Redesigning a minibinder for a bacterial helix-turn-helix protein

The target is a bacterial helix-turn-helix domain-containing protein.

Target sequence: MEDTYAVTALAALAHADRLRAFRLLVKAGPGGLPSGEIAVRLTIMPTRMSFHLAGLDRSGLVHSWREGRQVRYAVRFTAMRALLAFLAEDCCDGHPEICGPEIGEMAAGGCGGRPADAGTTSAPRPAAAKPRPVGAKP

Starting minibinder: MKLTEEQLERGRRIYRILEANPEYSEEIFQEFYRLVREVKDTGPEFDPEDDISYVAYKIIRYFQNQ

Structure prediction before any mutation:
Amino acid sequence: MEDTYAVTALAALAHADRLRAFRLLVKAGPGGLPSGEIAVRLTIMPTRMSFHLAGLDRSGLVHSWREGRQVRYAVRFTAMRALLAFLAEDCCDGHPEICGPEIGEMAAGGCGGRPADAGTTSAPRPAAAKPRPVGAKP
Amino acid sequence: MKLTEEQLERGRRIYRILEANPEYSEEIFQEFYRLVREVKDTGPEFDPEDDISYVAYKIIRYFQNQ
Repeated sequence: MEDTYAVTALAALAHADRLRAFRLLVKAGPGGLPSGEIAVRLTIMPTRMSFHLAGLDRSGLVHSWREGRQVRYAVRFTAMRALLAFLAEDCCDGHPEICGPEIGEMAAGGCGGRPADAGTTSAPRPAAAKPRPVGAKP
Repeated sequence: MKLTEEQLERGRRIYRILEANPEYSEEIFQEFYRLVREVKDTGPEFDPEDDISYVAYKIIRYFQNQ
């Protein structure tokens, strides 16, 4: 991942409402959530939520598509993995003593897969059926 | 999208403020909410039953492309 893409992505997350929305969408998985439901779950005014979701979308961290008269957002999985790998790569590559146990555990699962046999339950299949989103491509 | 000239002027002002300072401003987002409700309730391209988050999305996209 390029530094400029990482800066753009980090800037998009540097807002409380955007960070809360992003984390909710990570938990929701590849199927995502409708924008109205995100606003309800976070108790954020719908117009405020839609504005911030558009910011996340412009950053490339999420993507959106129309479902009838709703808009649905989901994390762009490849972009999220690239950002996490970028942030952890210097720890993974030579200085694990700097990262601490929390980053070390995440890095073992996320940085290039050197876990001590912990990868037995990484089932790839999200439960949500993939609707026909507008723009299956980025 | 068909906005009145008054709605366009409000939308441009609101959007410019939010883009320049995305800091939490309840007053500006309340103004945006009122604009979005007007467009939803009176605009020919929306049903009264449309989700307000969807109408907001369409308006945001409109001003992003200006």

All structures and binding effects described here come from computation, not from measurement.

The first design, F32W+V36T+Y57F, is predicted to diminish binding sharply. In the starting binder, Phe32 and Val36 of helix 2 rest against the target's Thr47, while Tyr57 of helix 3 meets the target's Val71. The mutations enlarge one ring, make the valine polar and remove a hydroxyl. No reliable bound structure emerges, so the damage cannot be traced to any one of them.

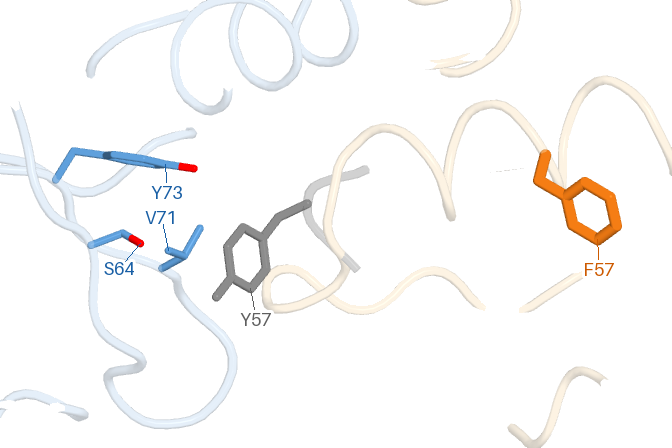
Y57F is overlaid on the earlier pose near target Ser64, Val71 and Tyr73, with the old side chain gray, the new one orange and target residues blue. Each close-up shows one of several predicted models, with close polar atoms joined by dashes; only those that persist from model to model count as bonds in the text.

E26D is expected to leave affinity about the same. The binder's Glu26, in helix 2, only grazes the target's Arg48, whereas the shorter aspartate forms a salt bridge with it. That bridge and some new contacts elsewhere bring no clear benefit, so the starting sequence remains the working design.

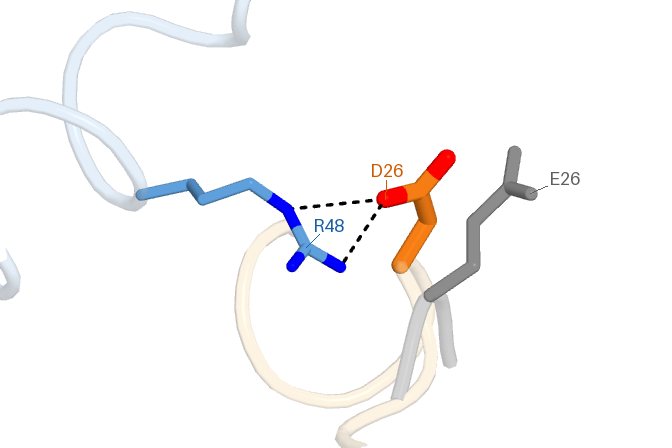
E26D is shown beside the target's Arg48.

For Y24F+Y54R+A56K, the predicted effect is strongly negative. The binder's loop residue Tyr24 hardly reaches the target here, but in helix 3, Tyr54 lies against target Arg66, Arg69 and Gln70, and Ala56 against target Thr47. The variant cannot be placed with confidence. Long, positive side chains could be repelled by this arginine-rich surface or crowd it, though neither is tested alone.

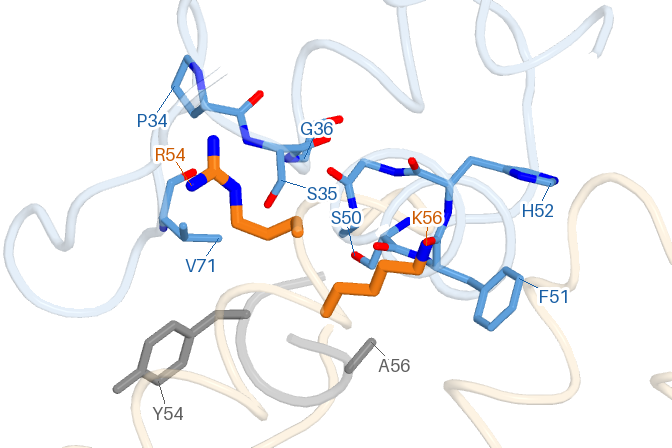
A56K and Y54R are overlaid on the earlier pose, near target residues including Ser35, Ser50, Phe51 and Val71.

S25Y+F29D+Y33N is expected to reduce affinity greatly. The binder's Ser25 is a marginal loop position, but its Phe29 and Tyr33 in helix 2 together cover target Met45, Thr47, Arg48 and Phe51. Trading these rings for small polar groups probably gives up useful packing, although there is no dependable structure to confirm it.

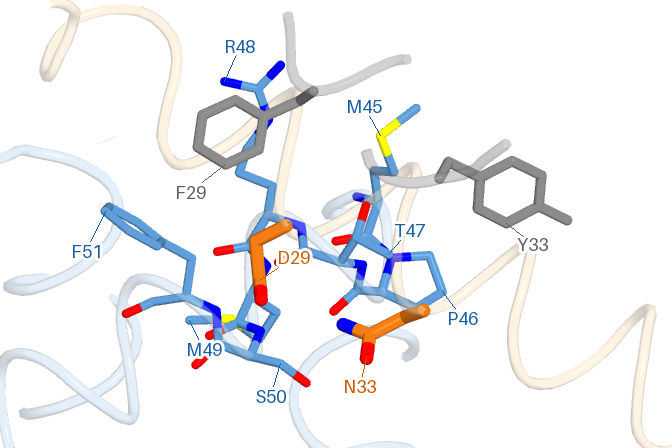
F29D and Y33N are overlaid on the earlier pose, beside the target stretch from Met45 to Phe51.

F32L+S53H+Y54Q is also predicted to diminish binding severely, again without a trustworthy complex. It removes the binder rings that touch target Thr47 and the region around target Arg69. It also puts a bulky histidine in helix 3, where the binder's Ser53 sits close to target Ser35 and Ser50. Lost packing and crowding are both plausible causes.

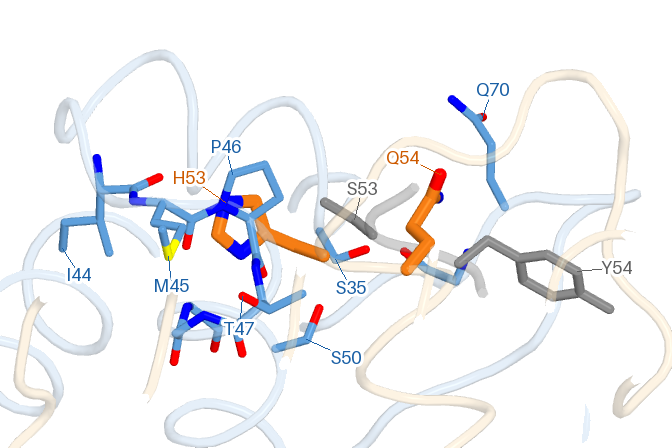
S53H and Y54Q are overlaid on the earlier pose, with target Ser35, Ser50, Gln70 and Val71 among the residues drawn.

S53G is predicted to boost binding. Glycine gives up the serine's contact with target Ser35 but keeps the backbone hydrogen bond to target Ser50. Nearby, the binder's Asp51 gains a backbone-to-backbone hydrogen bond with target Arg69 and touches target Gln70. Removing the side chain may let helix 3 settle more comfortably. This becomes the working design.

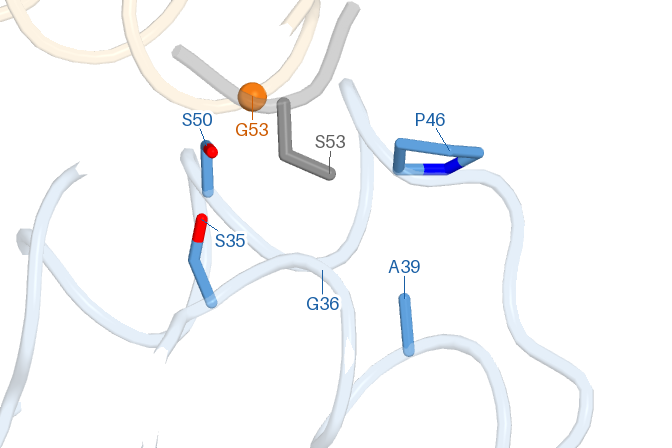
S53G is shown with target Ser35, Gly36, Ala39, Pro46 and Ser50.

Adding L18H has a strongly negative predicted effect. Like the leucine it replaces in helix 1, histidine leans on the target's Phe51. That ring gains contacts with binder Ile14 and Phe32 and loses one with binder Tyr15. A likely cost is setting a polar side chain against a hydrophobic ring without a compensating hydrogen bond.

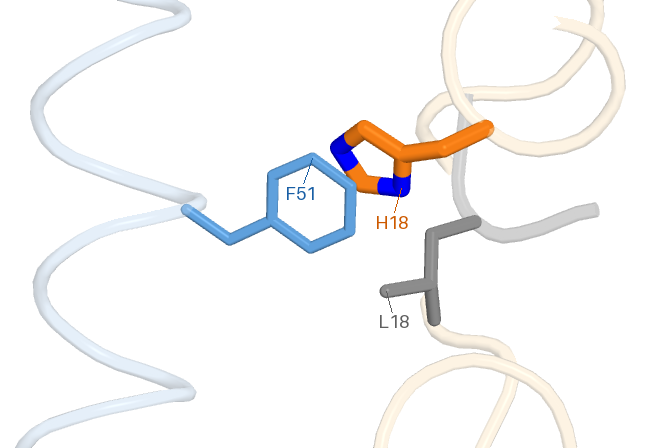
L18H is shown next to the target's Phe51.

L18H+N21G+I52N is expected to enhance affinity. This time the binder's His18 hydrogen-bonds to target Arg58 and to the backbone of target Phe51 and Gly55, while nestling against Phe51, Ala54 and Arg58. Binder loop position 21 makes no lasting contact before or after, and Asn52 in helix 3 largely gives up the isoleucine's hold on target Pro46 and Thr47.

Since L18H alone is unfavorable, one or both companion mutations must matter, perhaps by letting the binder shift until the histidine finds polar partners. All three join S53G in the working design.

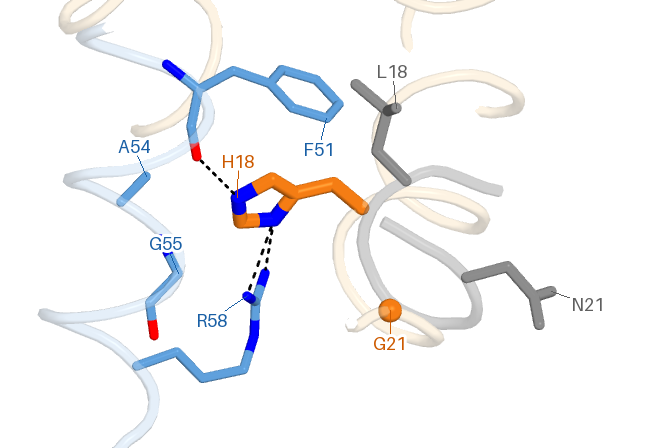
L18H and N21G are shown with target Phe51, Ala54, Gly55 and Arg58, with the old binder overlaid on the new pose.

I17V+Y24L+D41A is predicted to diminish binding markedly. Binder positions 17 and 41, in helices 1 and 2, have no persistent contact with the target. The binder's Tyr24, however, now lies against target Phe51. Leucine keeps that contact and also reaches target His52, but the binder's Ile14 loses Phe51 and its Phe29 loses His52, suggesting a disturbed patch.

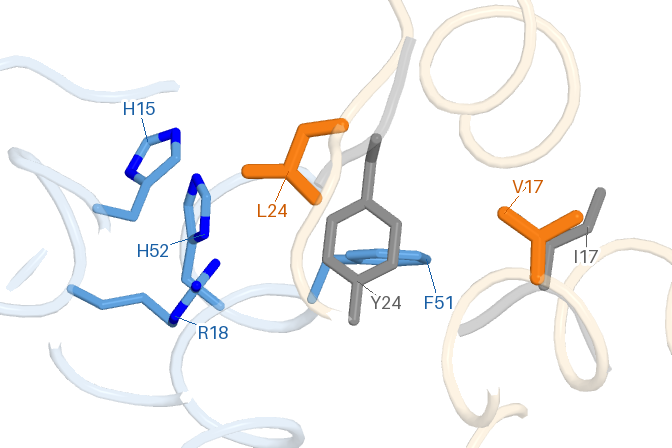
Y24L and I17V are shown with target His15, Arg18, Phe51 and His52.

The predicted effect of E23D+D41A+K58M is neutral. The binder's loop residue Glu23 loses a faint contact with target Ala14 and His15, and position 41 stays out of the interface. In helix 3, methionine replaces a lysine whose positive charge sits near target Arg66, and it rests on that arginine instead. Sensible as this looks, there is no net gain, and the mutations are not kept.

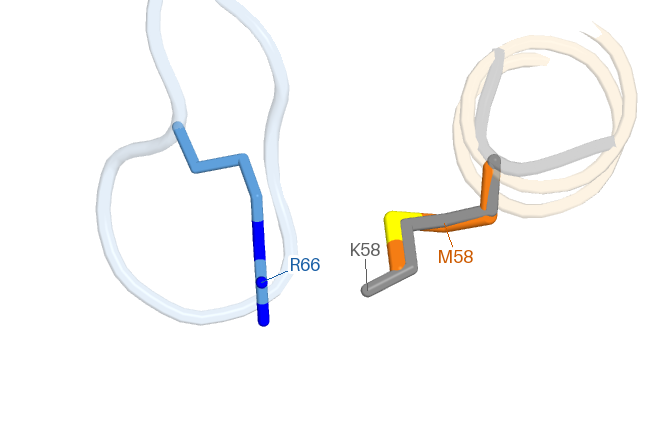
K58M is shown beside the target's Arg66.

Y57M is expected to reduce affinity. Both side chains touch the target's Val71 from helix 3, so the contacts alone do not explain the loss. A rigid, flat ring may fit there better than a flexible chain.

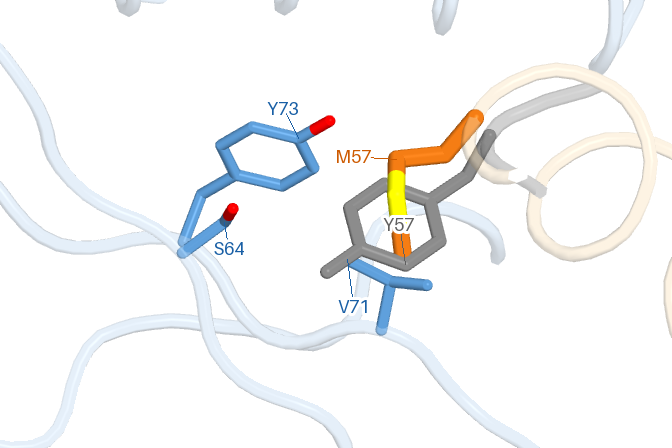
Y57M is shown with target Ser64, Val71 and Tyr73.

With Y24L+R34N+E38D, the predicted effect is large and negative. Binder positions 34 and 38 in helix 2 make no stable target contact in either form, and Leu24 still meets target Phe51. Suspicion falls on losing the tyrosine, although asparagine and aspartate could also weaken the helix.

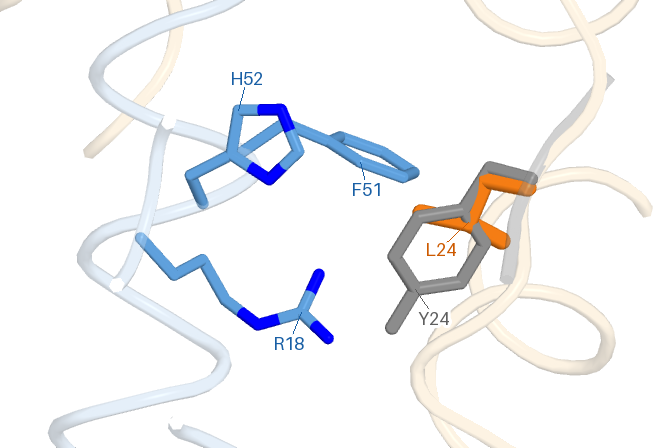
Y24L is shown with target Arg18, Phe51 and His52.

E23D alone leaves predicted binding essentially unchanged. Shortening this binder loop side chain ends its glancing contact with target Ala14 and His15, which apparently contributes little. The working design keeps Glu23.

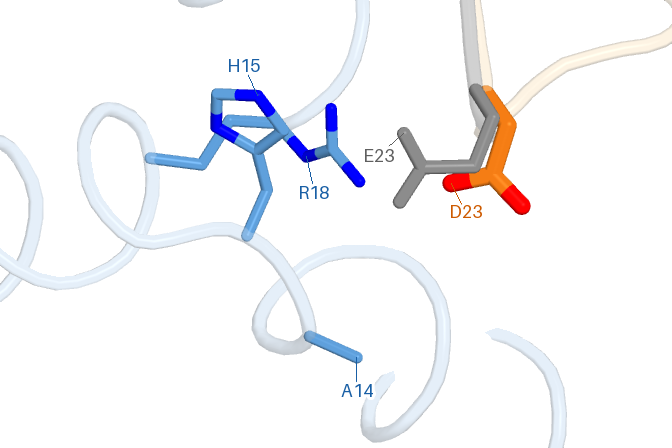
E23D is shown near target Ala14, His15 and Arg18.

Y24L+R37M+N52I is expected to reduce affinity substantially. Restoring the binder's Ile52 recovers packing against target Pro46, while position 37 in helix 2 stays out of steady contact. Leucine again replaces tyrosine against target Phe51, and whatever the isoleucine offers does not rescue the combination.

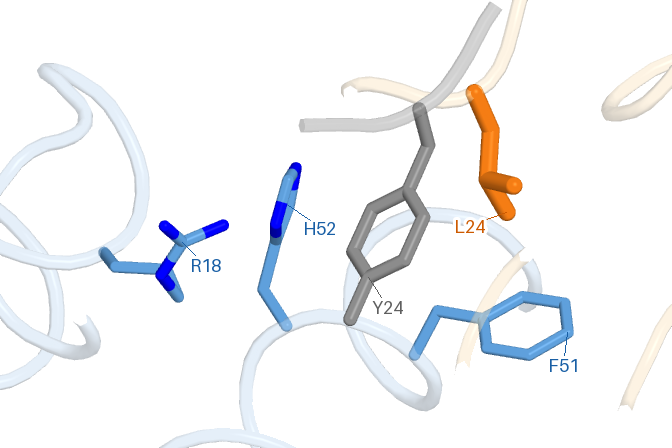
Y24L in this design appears beside target Arg18, Phe51 and His52.

Y24L by itself is predicted to diminish binding sharply, so it could account for the losses in the earlier combinations containing it. Leucine still touches target Phe51, and the binder's Glu19 even gains a backbone hydrogen bond to target Arg58. The contacts therefore offer no explanation, but tyrosine's broad ring may pair with Phe51, or support the binder's loop, in a way leucine cannot.

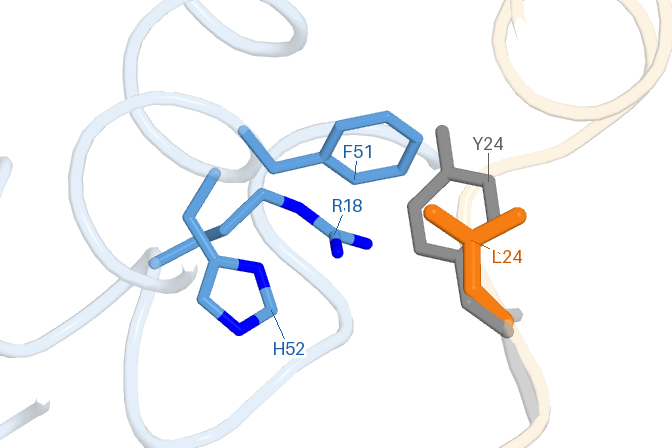
The single mutation Y24L is shown with target Arg18, Phe51 and His52.

For Y24L+G43S+K58M, the predicted effect is negative, though less so than for Y24L alone. The binder's Leu24 touches target Phe51 and His52, while its Phe29 leaves those rings for target Met45 and Thr47. Binder Met58 rests on target Arg66, and loop position 43 makes no lasting contact. Removing the lysine's charge may soften the loss, but its effect cannot be separated from that of G43S.

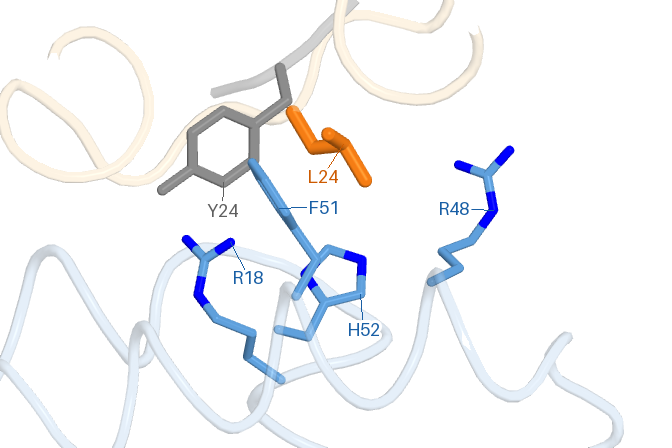
Y24L is shown with target Arg18, Arg48, Phe51 and His52.

The best design overall carries L18H+N21G+I52N+S53G. It is predicted to bind far better than the starting minibinder, with a confidently modelled interface.

Final sequence: MKLTEEQLERGRRIYRIHEAGPEYSEEIFQEFYRLVREVKDTGPEFDPEDDNGYVAYKIIRYFQNQ

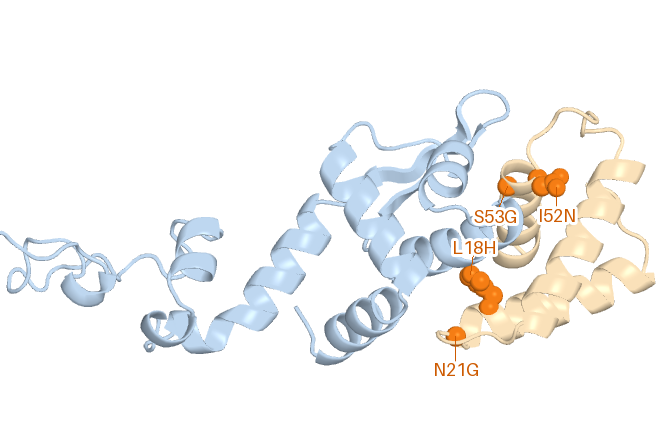
The whole final complex is shown with the target pale blue, the binder pale orange and the side chains that differ from the start as orange spheres.

The predictions favor a binder that surrounds the target's Phe51 with hydrophobic and aromatic side chains, here Ile14, Tyr24, Phe29, Phe32 and Ile60. Binder Tyr33, Val36 and Ala56 extend the packing over target Thr47, while binder Tyr54 and Tyr57 cover target Arg69 to Val71. Acidic binder residues Glu26 and Asp50 pair with target Arg48 and Arg69. Glycine is favored over serine at binder position 53, beside target Ser50. Histidine at binder position 18 is favored only in the company of N21G+I52N, where it makes hydrogen bonds.

The predictions argue against leucine at binder position 24 and methionine at 57, even though both keep the tyrosine's contact. Less certainly, because the mutations came in groups, they also discourage replacing the helix 2 rings with small polar residues or adding bulky positive ones to the binding face of helix 3.